The target is a Methylobacteriaceae protein of the HicB family, annotated as a predicted nuclease of the RNase H fold. Its site spans strands, helices and loops, mixing hydrophobic patches with acidic side chains.

Target sequence: MQGYIAIIQPPDSSGEYAVVFPDVPGCASCGETFASAVEAGREALSLHLGSMRADGEALPVARSYETILADPDWAEERQGATLQLITPRALTGERVRVNITIDKGLLRQADEAAQARGLTRSGLIEDALAATIGA

The binder is a nanobody, starting from: QVQLVESGGRLVQTGGSLRLSCAASGDTSGIEQMGWFRQAPGKEREFVAAIIPDNDREYYADSVAGRFTISRDNAKNTVALQMNSLKPEDTAIYYCAAFEYRRRKRFTFYWGQGTQVTVSS

Predicted structure:
């Protein structure tokens, strides 16, 4: 799954962190803590992109962290904020623990790919399964 | 400033239907998303549905997809949530929310006061 840079602004008078995606207009979320805001952002991003996909629309081009950091159109919005790569979930729902056996070399490559995309091992595996089965 | 007022929450039976409404007033020109969230007792607030005024794109949490429909009324200042095939787990306070963005300003969420929906088994 392609990750997108989020701008996460600290709480205002509402007590909420705001999360927006420069490359996904209209996609926004919030949370009372930084961690809950990031997770709400992942959910919002996942649902937004899923809706675009269901409508047959091309997903937005994701710009790099460095490109967003340098973009003068977002300079004031970034002040005091955190820029974070957020990768959409391939699936939504309950997570269950499973045990699998995988080639050691492949798993090492998967871990490297996951880290580069801002994903956990489990997140990468879920994305790969979703892509393979068309989910 | 934007003010949001919800209405329509009440007690309904499992399998029933209910329509919530949210009226927005004030300066709505910067609103880029409107939607619904809900919070059940002892649970975290969760997303339900959203609509983007610019293109009327709708999206739904998996737990409500196919049962709930978000829409905007003719005035474009009102959003509705049609809830069908209601289940006890849909019991919650439902909050209308609006997301405002203006260049060179902080992103802002506005919240309504909430309306109680109770689904009896």
């Amino acid at each position: 799954m392609q990750g997108y840079i989020a701008i996460i602004q600290p709480p205002d008078s509402s007590g909420e962190y705001a999360v927006v995606f420069p490359d996904v207009p209209g996609c926004a979320s919030c949370g009372e803590t930084f961690a809950s805001a990031v997770e709400a952002g992942r959910e919002a991003l996942s649902l937004h992109l899923g809706s675009m996909r269901a409508d047959g629309e091309a997903l937005p081009v994701a710009r790099s962290y460095e490109t967003i950091l340098a973009d003068p159109d977002w300079a004031e919005e970034r002040q005091g904020a955190t820029l974070q790569l957020i990768t959409p979930r391939a699936l939504t729902g309950e997570r269950v623990r499973v045990n699998i056996t995988i080639d050691k070399g492949l798993l090492r490559q998967a871990d490297e790919a996951a880290q580069a995309r801002g994903l956990t091992r489990s997140g990468l595996i879920e994305d790969a399964l979703a892509a393979t089965i068309g989910a | 400033q934007v003010q949001l007022v919800e209405s329509g929450g009440r007690l309904v039976q499992t399998g029933g239907s209910l329509r919530l409404s949210c009226a927005a007033s004030g300066d709505t020109s910067g609103i880029e998303q409107m939607g619904w969230f809900r919070q059940a007792p002892g649970k975290e607030r969760e997303f339900v549905a959203a609509i983007i005024p610019d293109n009327d794109r709708e999206y739904y949490a998996d737990s409500v997809a196919g049962r709930f429909t978000i829409s905007r009324d003719n005035a474009k200042n009102t959003v509705a949530l049609q809830m069908n095939s209601l289940k006890p787990e849909d019991t919650a306070i439902y909050y209308c929310a609006a997301f405002e963005y203006r260049r060179r300003k902080r992103f802002t969420f506005y919240w309504g006061q909430g309306t109680q929906v109770t689904v009896s088994s």

Every structure and effect here comes from predicting and scoring the interface, not from measurement. Numbering runs sequentially along each chain, with no antibody scheme. Target residues are marked as such, and all others are the binder's.

At the start, CDR2 lies along the helix bearing target L47, H48 and S51, while CDR3 covers the strands around target V20 and A28 and reaches target E77. Each trial mutates the template, meaning the best design so far.

Q: What does R57L/F99L/Y101R/F109P do across CDR2 and CDR3?

A: The calculation strongly disfavors it. In the template, R57 forms salt bridges with target D55 and E57, Y101 rests against target W74 and E77, and F99 and F109 cover the strands. The variant cannot be placed reliably, so no single lost contact can be blamed.

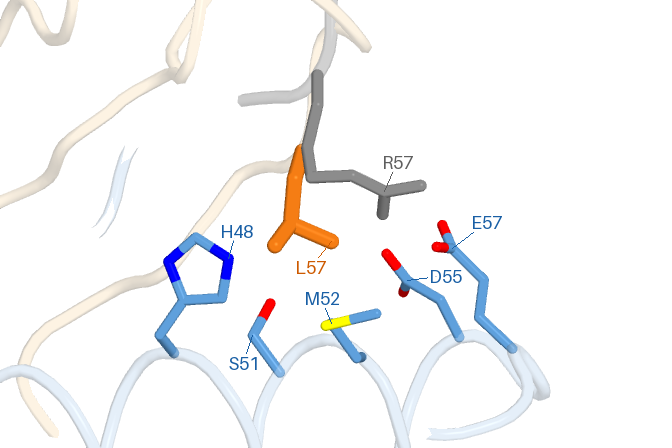
R57L near target S51, D55 and E57, with the old side chain gray, the new one orange and target residues blue. Each close-up shows one of several predicted models, with close polar atoms joined by dashes; the description keeps to bonds found in a majority of the models.

Q: How does Q33H/Y101N fare?

A: It is expected to hurt. In CDR1, H33 preserves the hydrogen bond to the backbone of target G26. The small N101, however, gives up tyrosine's packing on target W74 and hydrogen bond to target E77, plausibly the greater cost. CDR2 contacts around target S51 also rearrange.

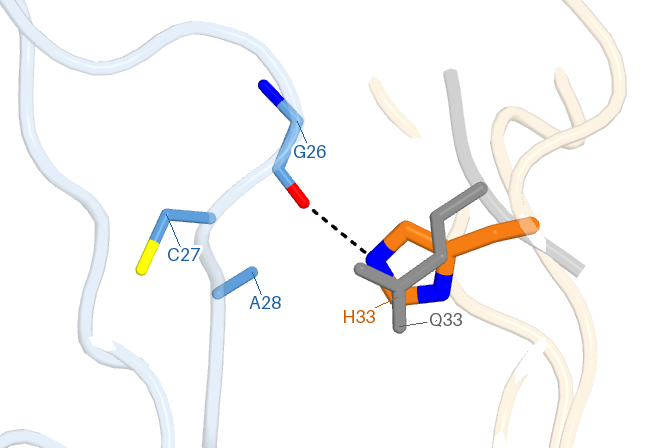
Q33H beside target G26, C27 and A28.

Q: What about Y101R/F107Y in CDR3?

A: This pair is superior by the score and becomes the template. R101 stays against target W74, hydrogen bonds to the backbone of target D73 and makes a salt bridge with target E77. Y107 retains the backbone bond to target Q9 and contact with target V20, but packs less widely than phenylalanine. A positive charge beside the acidic patch may explain the gain, though neither mutation is isolated.

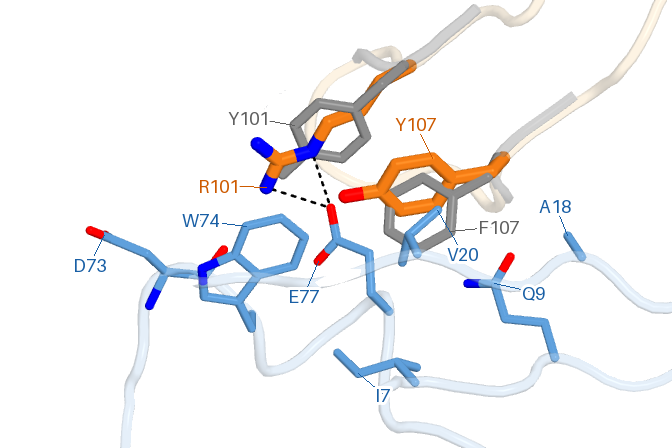
Y101R and F107Y with target Q9, V20, D73, W74 and E77.

Q: What follows from R57D/F99Y/Y107N/F109I?

A: It is far inferior by the score, with no dependable placement. Aspartate would put a negative charge where R57 pairs with target D55 and E57. The mutations also remove the rings that lie on target V20, S29 and C30, so both repulsion and lost packing could contribute.

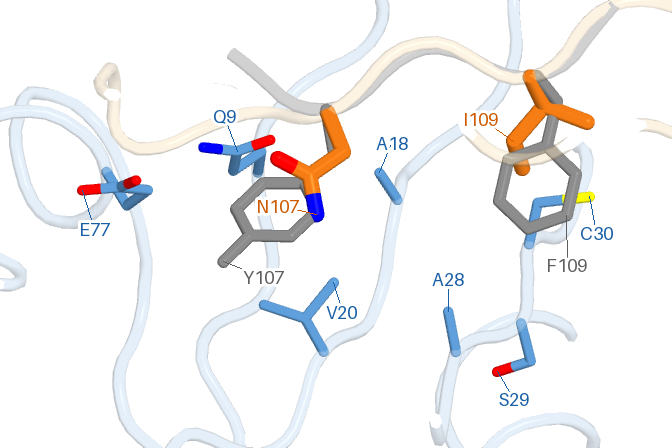
Y107N and F109I laid onto the template's pose, near target Q9, V20, S29 and C30.

Q: How is R57P/Y59W/Y107F/F109W judged?

A: It is heavily disfavored, and the prediction settles on no clear arrangement. Proline cannot supply the salt bridges of R57. Tryptophans add bulk where Y59 meets target L47 and H48 and where F109 meets target S29 and C30. F107 merely restores the starting residue, making it a less likely culprit.

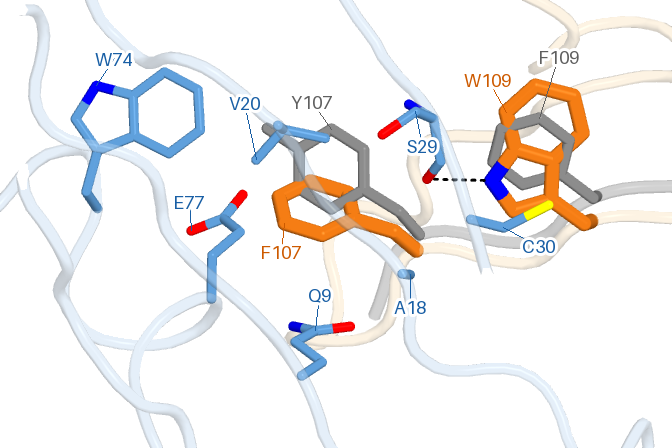
Y107F and F109W near target Q9, V20, S29 and C30.

Q: What happens with two glycines in CDR3, R104G/K105G?

A: The calculation favors them, and both are carried forward. R104 had leaned on target E76, while K105 only grazed target E77. Now the G105 backbone hydrogen bonds to target Q9, and T108 bonds to target D12. R101 trades its contacts with target D73 and W74 for a second salt bridge, to target E76. Glycine's backbone freedom may let the loop settle into a better fit.

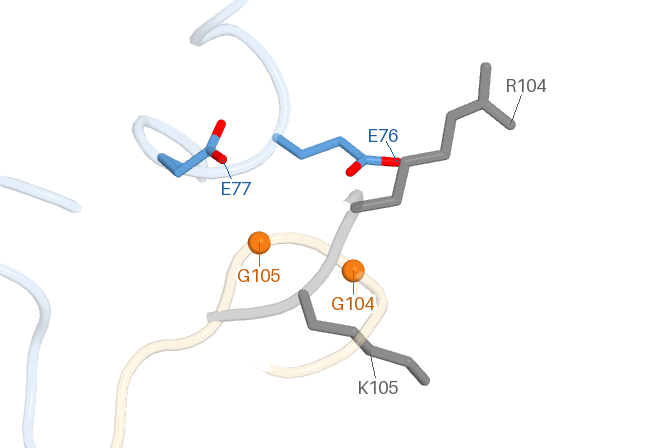
R104G and K105G beside target E76 and E77.

Q: Where does R57Y/G104R/G105T/T108I lead?

A: It is expected to hurt badly. No trustworthy pose emerges, so only the template offers clues. Tyrosine lacks the charge of R57, isoleucine lacks the hydroxyl that T108 can offer target D12, and replacing both glycines may restrict the loop.

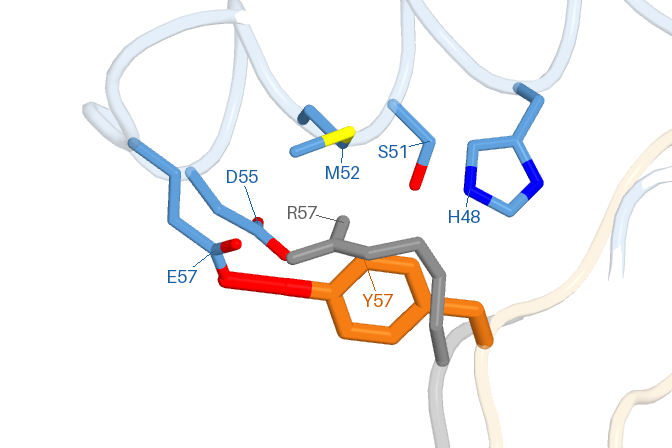
R57Y near target H48, S51, D55 and E57.

Q: And F99Y/G104A/G105I/R106K, all in CDR3?

A: The score puts it far below the template. Y99 still covers target V20 and A28, and A104 stays marginal, but I105 loses the backbone bond to target Q9. K106 rests on target D12, whereas arginine reached target Q9 and P10. The links from R101 to target E76 and from T108 to target D12 also vanish, suggesting a reshaped loop.

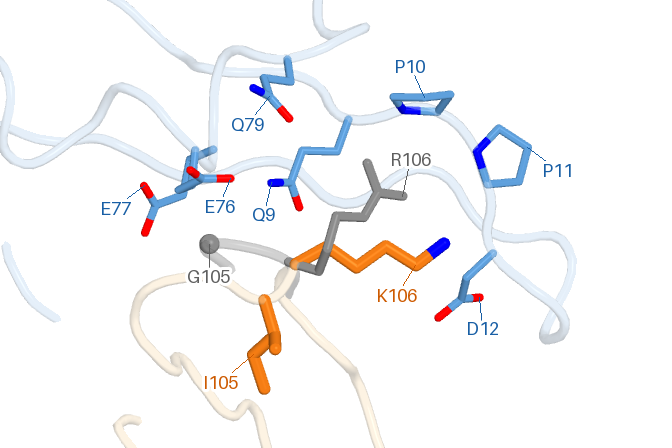
G105I and R106K with target Q9, P10 and D12.

Q: What is the effect of I52V/G104I/G105P/F109W?

A: The calculation disfavors it. V52 still touches target G26, and W109 keeps its strand packing while adding a hydrogen bond to the backbone of target S29. But P105, which has no backbone NH, loses the bond to target Q9. Once more, replacing the glycines coincides with R101 leaving target E76 and T108 leaving target D12.

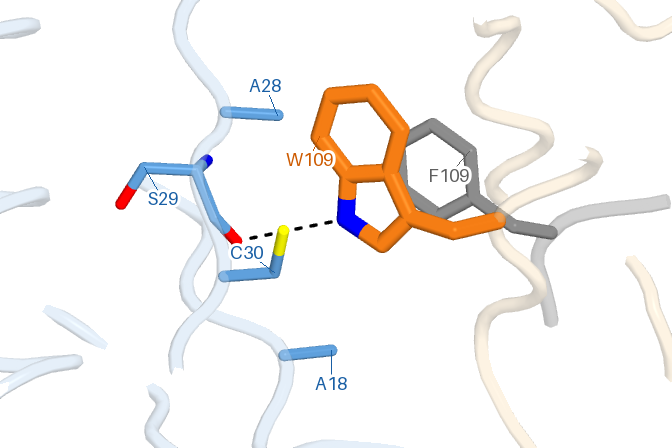
F109W beside target A18, A28, S29 and C30.

Q: How does R57Y/R102L compare?

A: It is inferior by the score. Y57 packs against target S51 and M52 and bonds to their backbones, but cannot replace the salt bridges to target D55 and E57. L102 forfeits a salt bridge to target D12, which loses its bond from T108 too. Both mutations remove positive charge from acidic surroundings, a likely reason for the decline.

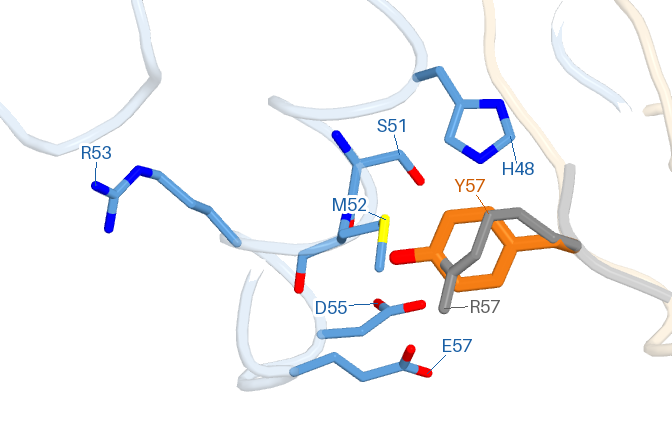
R57Y with target S51, M52, D55 and E57.

Q: What comes of Y107F/T108N?

A: The score is essentially unchanged, and the template stays. F107 packs more broadly, adding target I7, A18 and W74, while N108 only brushes target D12 and R101 loses its bridge to target E76. These effects may cancel, and either ring seems acceptable at position 107.

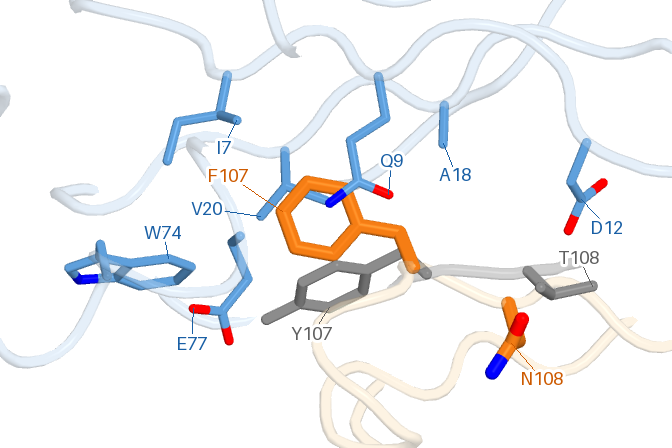
Y107F and T108N among target I7, Q9, D12, V20 and W74.

Q: What do two lysines, Y59K/F99K, bring?

A: They are expected to hurt greatly, and the binder has no convincing placement. Y59 normally lies against target L47 and H48, and F99 against target V20 and A28. These largely nonpolar surfaces probably offer little to offset burying a charged amine.

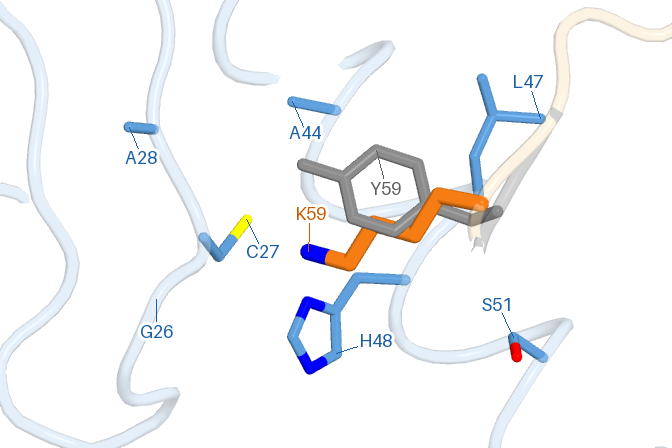
Y59K laid onto the template's pose, near target A44, L47 and H48.

Q: How does Y59P/R101F turn out?

A: It is sharply disfavored. P59 scarcely reaches target L47, and neighboring E58 loses its backbone bond to target S51, perhaps because proline distorts the strand. F101 touches target E77 but cannot form arginine's two salt bridges. Both CDR2 and CDR3 thus give something up.

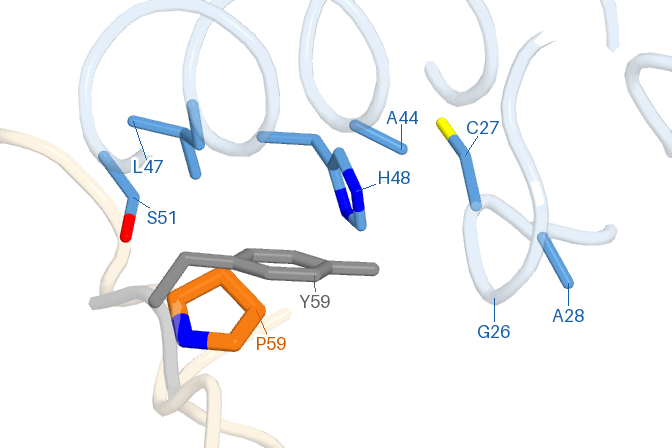
Y59P beside target L47, H48 and S51.

Q: What results from I52N/Y59K/G105D/Y107D?

A: The variant is much inferior by the score, and its pose shifts. N52 lets go of target G26 and D105 of target Q9, although K59 still lies along target L47 and H48. D107 leaves target V20 and, despite a hydrogen bond to target S13, sits close to the like charge of target D12. Repulsion and lost aromatic packing plausibly both contribute.

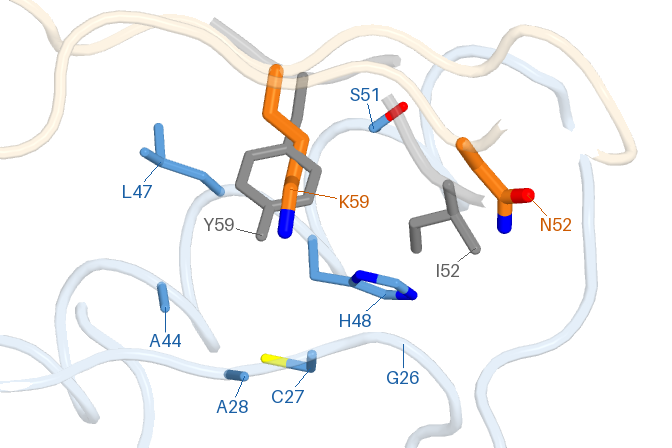
I52N and Y59K with target G26, L47 and H48.

Q: What does D56G/E58T/E100V/R106F do?

A: It is expected to help, and becomes the template. Positions 56 and 100 have no stable target contact before or after, and T58 keeps the backbone bond to target S51. F106 only skims target Q9 and loses arginine's bond to the backbone of target P10. The contacts do not explain the gain, though shedding three negative charges may suit an acidic site.

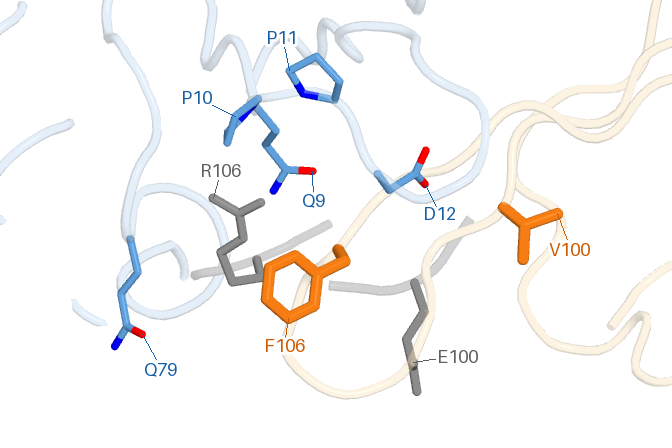
E100V and R106F with target Q9, P10 and D12.

The best design overall carries D56G/E58T/E100V/Y101R/R104G/K105G/R106F/F107Y. It is far superior to the start by the score, and its interface is predicted with confidence.

Final sequence: QVQLVESGGRLVQTGGSLRLSCAASGDTSGIEQMGWFRQAPGKEREFVAAIIPDNGRTYYADSVAGRFTISRDNAKNTVALQMNSLKPEDTAIYYCAAFVRRRGGFYTFYWGQGTQVTVSS

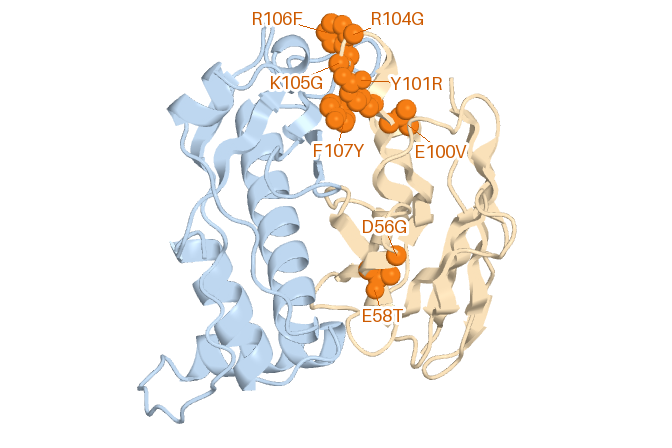
The whole final complex, with the target pale blue, the binder pale orange and side chains that differ from the start as orange spheres.

Because mutations always come in groups here, preferences at single positions are inferences. The predictions favor arginine facing each acidic patch: R57 at target D55 and E57, R101 at target E76 and E77, and R102 at target D12. Between these, they favor aromatic rings: Y59 on target L47 and H48, F99 on target V20 and A28, tyrosine or phenylalanine at 107 over target V20, and F109 along target A28 to C30.

Glycines at 104 and 105 appear to help CDR3 fit, with G105 bonding to target Q9 and T108 to target D12. Q33 and I52 meet target G26, while framework residues R45 and F47 engage target E16 and L47.

The calculation disfavors combinations that strip out those arginines, replace the glycines at 104 and 105, put charges or prolines in place of the rings, or bring acidic side chains toward the target's own.